Designing a minibinder for a bacterial intradiol ring-cleavage dioxygenase domain-containing protein

Target sequence: MRKDRFSRCCLFALMLLLARQGIADARRCSPTPWDEIGPFYRPSAPVRNSIGKGYVLTGTVRSSADCSPIPNARIEFWHTGPAGTYDDAHRATVVTGKDGRYRLQTSPPASYGQRPPHIHILVDVKGFEGLVTQHYPKRGAISATLDLVLVPESEQGDGGGNGRAEDLVRPGKQHR

Starting binder: MVKIRKGMTFRDFIAEFAHAPTPEEIYEFLLSILEGDLDPDTVRSALFLIKQFARQFPPSDPYYDEILRLIAEVRRRI

Folding the sequences together gives this model.
């Protein structure tokens, strides 16, 4: 039917236009947004994937370049314990497997001050820009999935206009 | 006070920035990089982190333009 062929051509053209406008790119494998570090990070958290019970966080560490999983990625977590304070019992380092996946079993973080419950996350992988972000467990949830999308480090040299003012132009407020 | 040492990694810088730095602190940090004799990999890690904080600053901040200039200068040296 002529209408079916025309409709498929229009759909392909629309998809191309949306891709040119960057709408699809914003949702496919966008880098995980930065969030505040806070004052309680301590390096070298013990390598372990269980630091409590009641909440399970899983996900995949990925490259923003192609969404491929990143094996052997080192992830640090820190958050408040049930008493609402930061301590060594609620810090962990988790390393992704060959499939780029991680799993943390922990206790639900308690609120700290006026802040809602949150889990701080640091990812540091050679060849990628470092990431510090936060995960906000939903009230009453016992699990969540959170992919951590990293940006590959830029190549050396002067390509890509590095050092120009627009490299630091704000992309707009980050939505949480 | 942020102190830069040779061989610092991203994690080391995050530990030194346990609080979000002010624009003035970022400006002073950039000056210390330019005055120092740090290896390029340490400088790249520091510069990346500095860019993440600087993206949070309003363009109206008195240090904004100087921070951009110093970032460009640091990058030229590596």
């Amino acid at each position: 039917m002529r209408k079916d062929r025309f409709s498929r051509c229009c759909l392909f053209a629309l998809m191309l236009l949306l891709a040119r406008q960057g709408i699809a790119d914003a949702r496919r494998c966008s880098p995980t947004p930065w969030d505040e570090i806070g004052p309680f990070y301590r390096p070298s958290a013990p390598v372990r994937n269980s630091i409590g019970k009641g909440y399970v966080l899983t996900g995949t560490v990925r490259s923003s370049a192609d969404c491929s999983p990143i094996p052997n990625a080192r992830i640090e977590f820190w958050h408040t314990g049930p008493a609402g304070t930061y301590d060594d019992a609620h810090r962990a380092t988790v390393v992704t497997g060959k499939d780029g996946r991680y799993r943390l079993q922990t206790s639900p973080p308690a609120s700290y001050g006026q802040r809602p419950p949150h889990i701080h996350i640091l990812v540091d992988v050679k060849g990628f820009e470092g990431l510090v972000t936060q995960h906000y467990p939903k009230r009453g949830a016992i699990s969540a999935t959170l992919d951590l999308v990293l940006v590959p480090e830029s190549e050396q040299g002067d390509g890509g206009g590095n050092g120009r003012a627009e490299d630091l132009v704000r992309p707009g407020k980050q939505h949480r | 006070m942020v102190k830069i040492r040779k061989g610092m990694t991203f994690r080391d810088f995050i530990a030194e920035f346990a609080h979000a730095p002010t624009p003035e602190e970022i400006y002073e940090f950039l000056l210390s990089i330019l005055e120092g004799d740090l290896d390029p990999d340490t400088v790249r890690s520091a510069l990346f982190l500095i860019k993440q904080f600087a993206r949070q600053f309003p363009p109206s901040d008195p240090y904004y333009d100087e921070i951009l200039r110093l970032i460009a200068e640091v990058r030229r040296r590596i």

All structures and effects on binding described here are computed predictions, not measurements.

1. Q: How does the starting binder respond to F10L in helix 1 together with F57V in a loop? A: Predicted affinity decreases sharply, and the starting binder remains the running best. F10 lies against target W34, L122, D124, G130, L131 and V132, whereas F57 only grazes target R170. The new design cannot be placed reliably on the target. Losing the broad ring at position 10 is the likelier cause, though the substitutions are not separated.

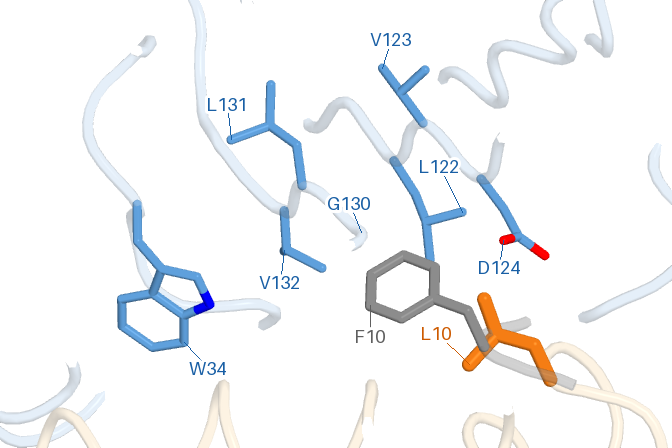
F10L near target W34, L122, L131 and V132, with the old side chain gray, the new one orange and target residues blue. Each close-up shows one of several predicted models, with close polar atoms joined by dashes; the text goes by what most predictions agree on, which may be fewer bonds.

2. Q: What do L68E and A72V, both in helix 4, do? A: Predicted affinity is essentially unchanged, and neither is kept. L68 rests on target A165 and L168, while the charged E68 merely brushes R164 and V169. Position 72 loses a faint touch on target G163. These helix 4 contacts seem to contribute little.

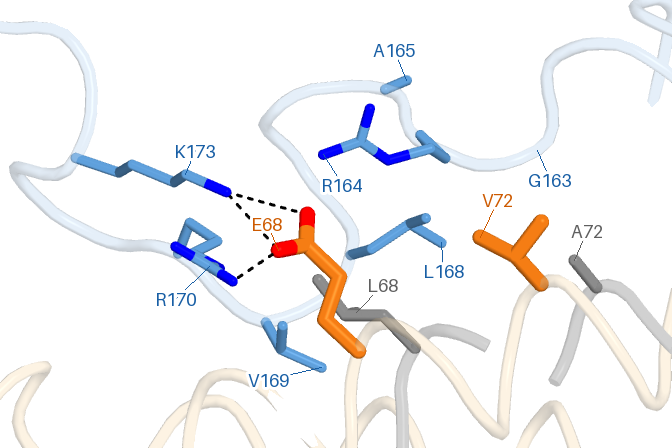
L68E and A72V near target G163, R164, A165, L168 and V169.

3. Q: What follows from R44Y in helix 3 and P58F in a loop? A: There is a large decrease in predicted affinity, so both are dropped. R44 only skims target Q156, and P58 skims R170, yet the new design has no dependable binding position. Such faint contacts do not explain the loss; replacing a charge and a rigid proline with aromatic rings may disturb the binder itself.

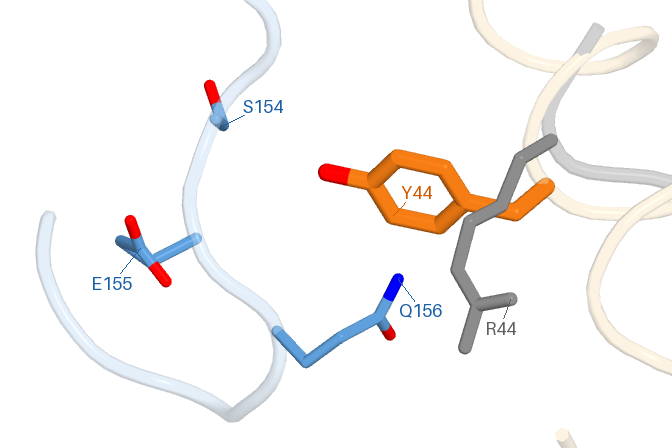
R44Y near target S154, E155 and Q156, with the variant laid onto the earlier design's pose.

4. Q: What is the effect of R75K in helix 4? A: Predicted affinity holds about level, and the running best stands. Arginine lightly touches target G157 and N162, and lysine lightly touches L168. The positive charge is preserved, and neither side chain has much grip.

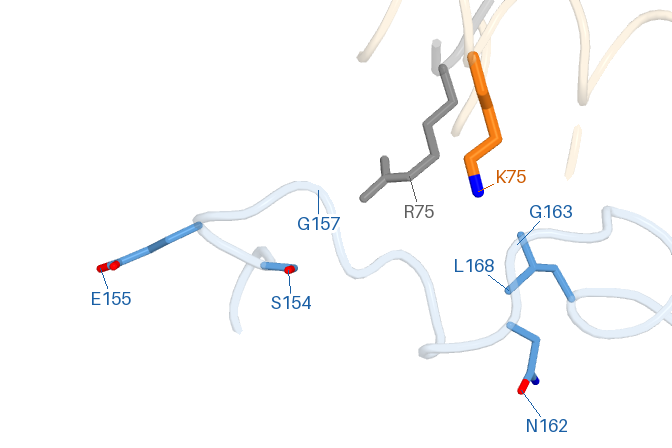
R75K near target G157, N162 and L168.

5. Q: How does a design with I14V in helix 1 and H19Y in the following loop fare? A: Predicted affinity increases, making this the running best. V14 keeps isoleucine's contacts with target I37, Y41, L122 and V132 but no longer reaches W34. Neither histidine nor tyrosine at 19 holds a stable contact. Valine may fit this hydrophobic patch more comfortably, but the gain cannot be assigned to either substitution.

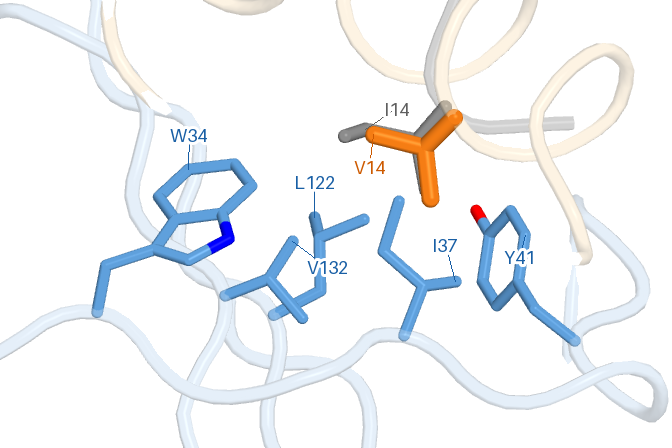
I14V among target W34, I37, Y41, L122 and V132.

6. Q: What happens with R11K and V14E, both in helix 1? A: Predicted affinity decreases, and the pair is discarded. R11 forms salt bridges with target E76 and D124 and lies along R74 and L122, while K11 has no lasting partner. E14 leaves the hydrophobic patch, meets target P43, hydrogen-bonds to S44 and sits near the like-charged E76. The binder moves, and its F10 loses target W34, L122 and D124. New contacts from binder A20 and F48 apparently cannot make up for this disruption of helix 1.

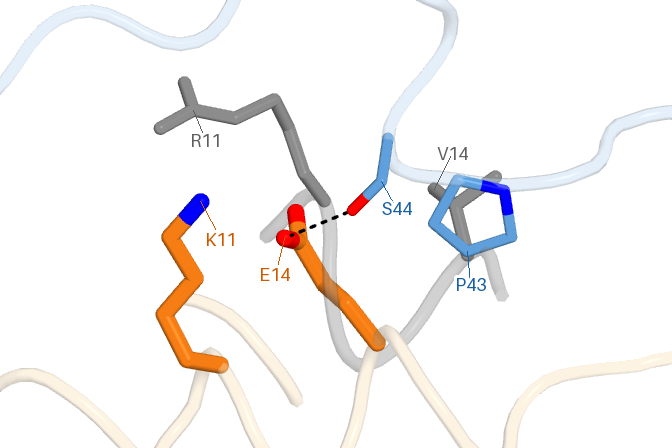
V14E and R11K with target P43 and S44, the old binder laid onto the new pose.

7. Q: What does L49Q in helix 3 do on its own? A: Predicted affinity decreases greatly, so leucine stays. L49 sits against target W34, and with glutamine no trustworthy complex emerges. A polar amide is probably a poor partner for the tryptophan ring, and it may also weaken the binder's own packing.

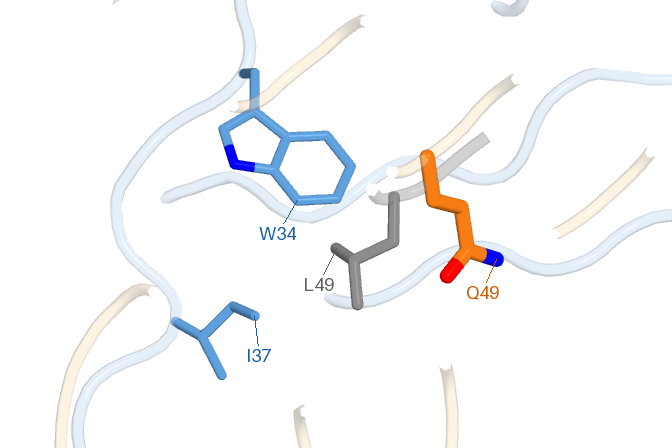
L49Q near target W34 and I37, with the variant laid onto the earlier design's pose.

8. Q: What about F48L, also in helix 3? A: This substitution increases predicted affinity and joins the running best. Leucine touches target E129 and E153, just as phenylalanine does. Elsewhere, binder R55 gains a salt bridge to target E129, and binder F10 loses target L131. The smaller, still hydrophobic side chain may let the helix settle more favorably.

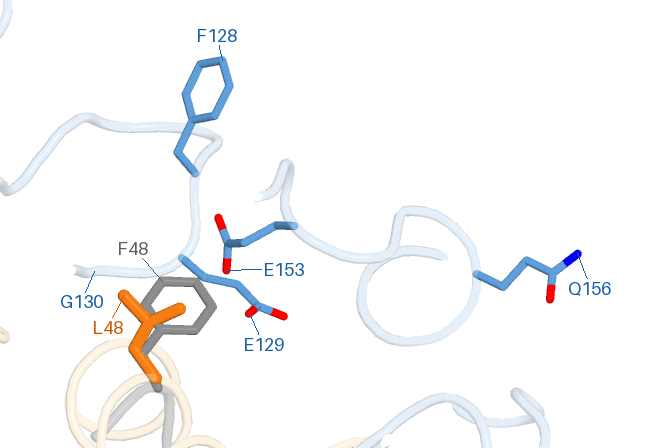
F48L near target F128, E129, G130 and E153.

9. Q: How does R11K in helix 1 combine with Q56L in helix 3? A: The result is a decrease in predicted affinity, and neither is retained. K11 keeps the salt bridge to target E76 and touches Y41 and L122, but loses the bridge to D124. L56 gives up glutamine's marginal contact with target W34. As the binder shifts, its R55 loses the bridge to target E129 and a hydrogen bond to the V169 backbone. Arginine's broad charged group may span both acids better than lysine can, although R11K is not tested alone.

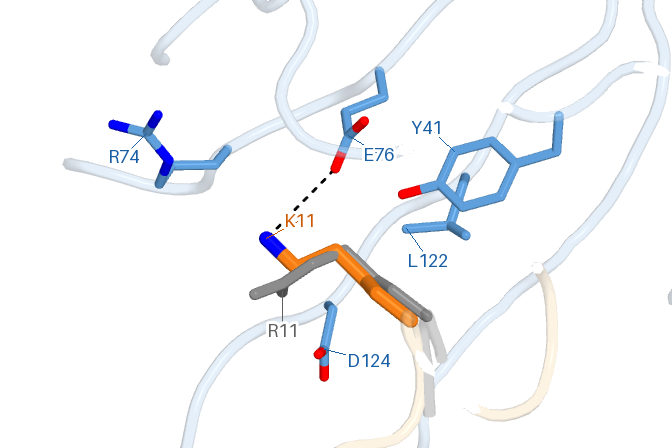
R11K among target Y41, R74, E76, L122 and D124.

10. Q: What comes of F53R in helix 3 with L68W in helix 4? A: Predicted affinity increases, and both enter the running best. F53 contacts target I37, and L68 contacts A165 and V169, yet neither replacement steadily touches the target. The binder repositions: its F10 regains target L131, its L48 trades E153 for W34 and G130, and its R55 lets go of E129 and V169. The same changes appear in design 9 with the opposite outcome, so the contacts leave this gain unexplained.

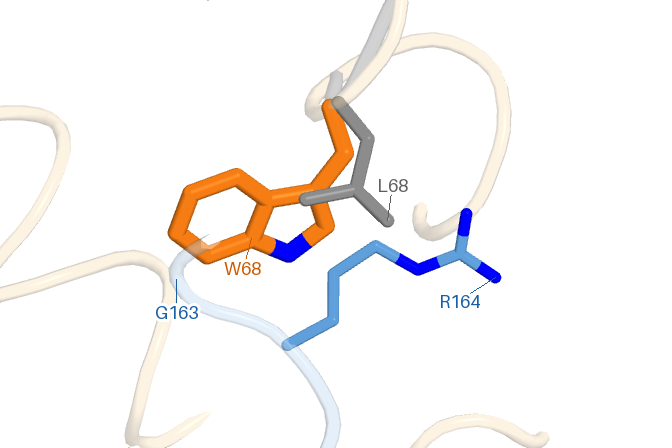
L68W near target G163 and R164, with the old binder laid onto the new pose.

11. Q: What do A18N in helix 1 and I78V at the binder's C-terminus bring? A: They bring a steep decrease in predicted affinity and are set aside. A18 nestles against target P39, whereas N18 only grazes G38 and P39. Position 78 has no stable contact in either form. The binder shifts, its F10 and R11 lose target L122, and R11 loses its bridge to D124. The larger, polar asparagine plausibly pushes helix 1 out of place.

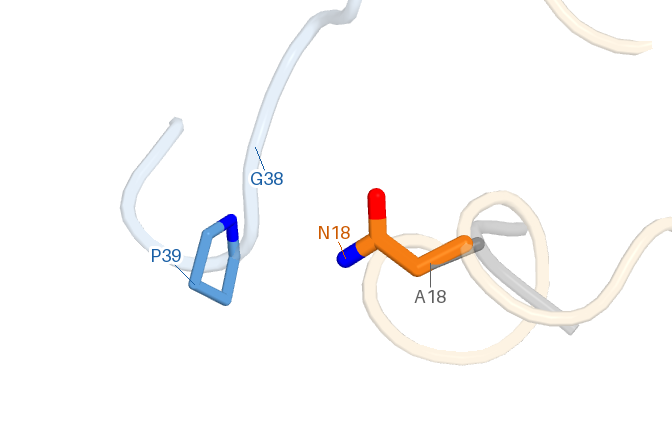
A18N near target G38 and P39, with the old binder laid onto the new pose.

12. Q: What happens when helix 3 takes L48A? A: Predicted affinity decreases markedly, and L48 is retained. Leucine covers target W34, E129 and G130, while alanine scarcely reaches the last two. In the shifted complex, binder K51 gains a salt bridge to target E129, but binder A18 loses target P39. Taken with design 8, this suggests that position 48 suits a medium-sized hydrophobic side chain.

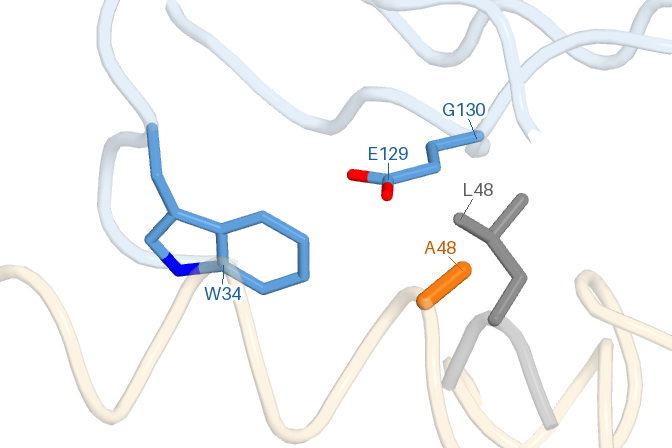
L48A near target W34, E129 and G130.

13. Q: What does Q56H in helix 3 change? A: Predicted affinity stays much the same, so it is not adopted. Glutamine only brushes target E36, whereas histidine hydrogen-bonds to it as the binder shifts. A new hydrogen bond need not pay off, perhaps because it replaces bonds to water.

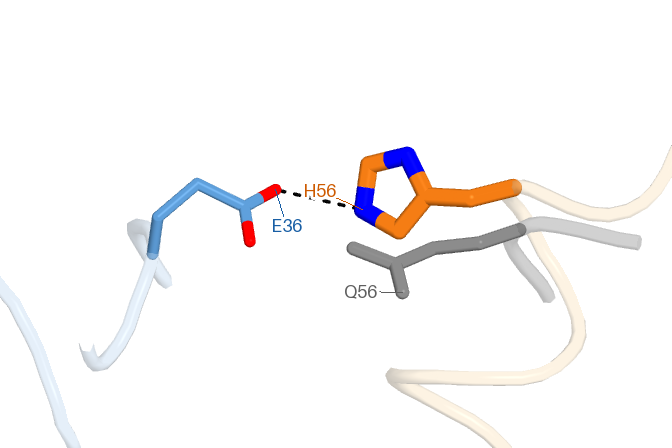
Q56H beside target E36.

14. Q: How do the helix 3 neighbors R55K and Q56Y fare together? A: Predicted affinity increases, and this becomes the running best. R55 has no steady partner at this stage, but with the binder repositioned K55 lies against target L168. Y56 turns a faint touch on target E36 into close packing. Lysine's hydrocarbon stem and tyrosine's ring may both add buried surface, though their shares are unknown.

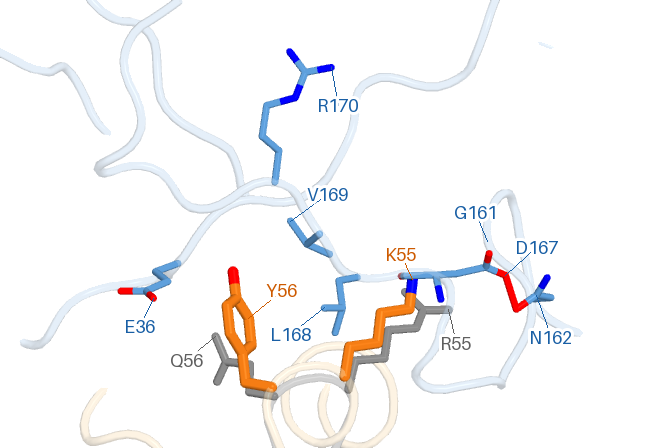
R55K and Q56Y near target E36, D167, L168 and V169.

15. Q: What is the outcome of F17M in helix 1 with Q52N in helix 3? A: A large decrease in predicted affinity rules the pair out. Position 17 grazes target I37 before and after, and N52 contacts target W34 as Q52 does. The binder shifts, but these contacts do not account for the loss. F17 may brace the binder's fold, and asparagine generally suits helices less well than glutamine.

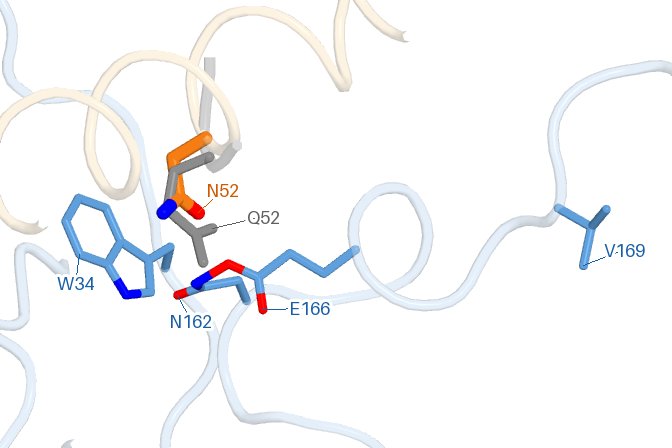
Q52N near target W34, N162, E166 and V169.

16. Q: And if F17M is paired with Y19Q in the adjoining loop? A: Predicted affinity again decreases sharply, leaving the running best in place. M17 still skims target I37, while Q19 loses tyrosine's slight contact with P39. The binder moves, its L48 loses target G130, and its D41 approaches the like-charged target E153. F17M is common to this design and design 15, which casts suspicion on it without isolating it.

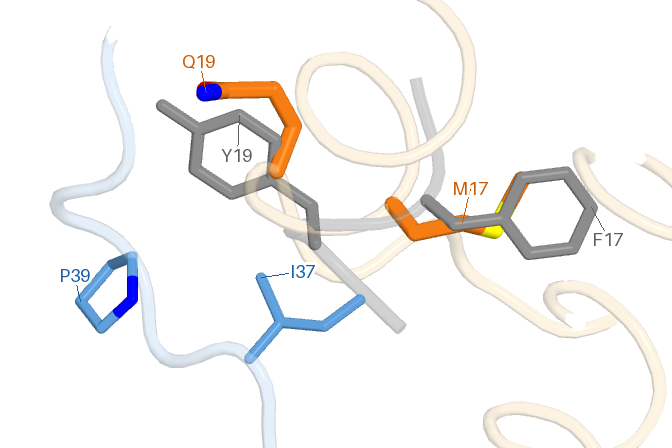
F17M and Y19Q near target I37 and P39.

17. Q: What results from A20S in a loop and R75E in helix 4? A: Predicted affinity decreases, and neither is carried forward. Position 20 has no regular target contact either way. R75 lightly touches target D158 and G163, while E75 loses both, and the shifted binder brings its D41 near target E153. Since lysine is tolerated at 75 in design 4, reversing the charge near an acidic stretch of the target is a plausible cause, though A20S may contribute.

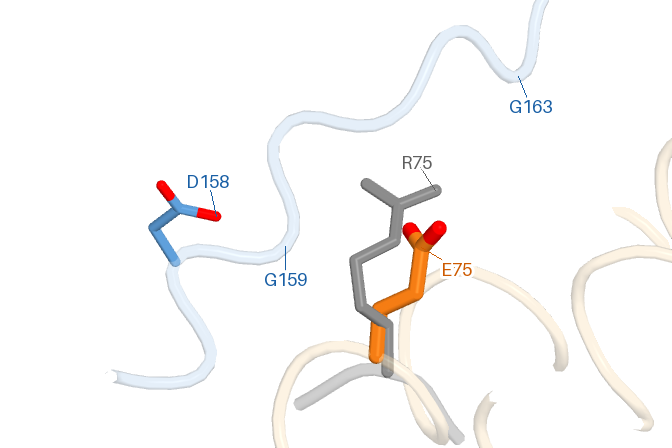
R75E near target D158, G159 and G163.

The best design overall is design 14, which carries I14V, H19Y, F48L, F53R, R55K, Q56Y and L68W. Its predicted affinity is far higher than the starting binder's, and its interface is modelled with confidence.

Final binder: MVKIRKGMTFRDFVAEFAYAPTPEEIYEFLLSILEGDLDPDTVRSALLLIKQRAKYFPPSDPYYDEIWRLIAEVRRRI

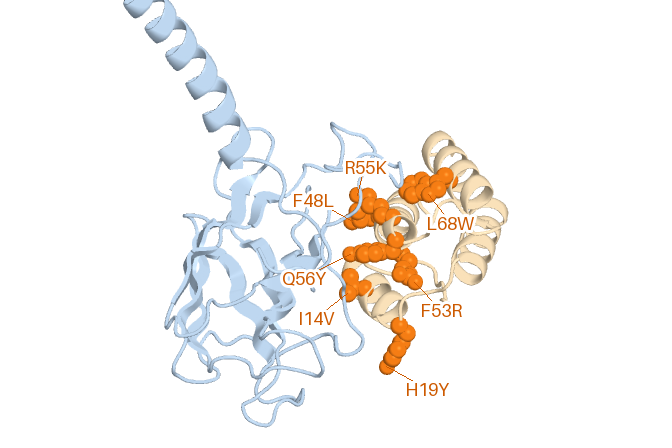
The whole final complex, with the target pale blue, the binder pale orange and side chains that differ from the start as orange spheres.

The predictions favor a binder that grips this target with helices 1 and 3. In helix 1, they favor aromatic F10 against target W34, L122 and L131, and R11 bridging target E76 and D124. Compact, nonpolar V14 fills the patch of target I37, Y41, L122 and V132, while small A15 and A18 fit against target Y41 and P39. In helix 3, L48, L49 and Q52 gather around target W34, with leucine preferred to phenylalanine or alanine at 48. K55 and Y56, favored as a pair, extend the interface to target L168 and E36. Helix 4 contacts appear to matter less.

The predictions argue most directly against polar glutamine at binder position 49 and alanine at 48. On the weaker evidence of paired substitutions, they also discourage shrinking F10, replacing R11 with lysine, putting an acid at 14 or 75, placing a larger polar residue at 18, and replacing F17, which may matter despite hardly touching the target.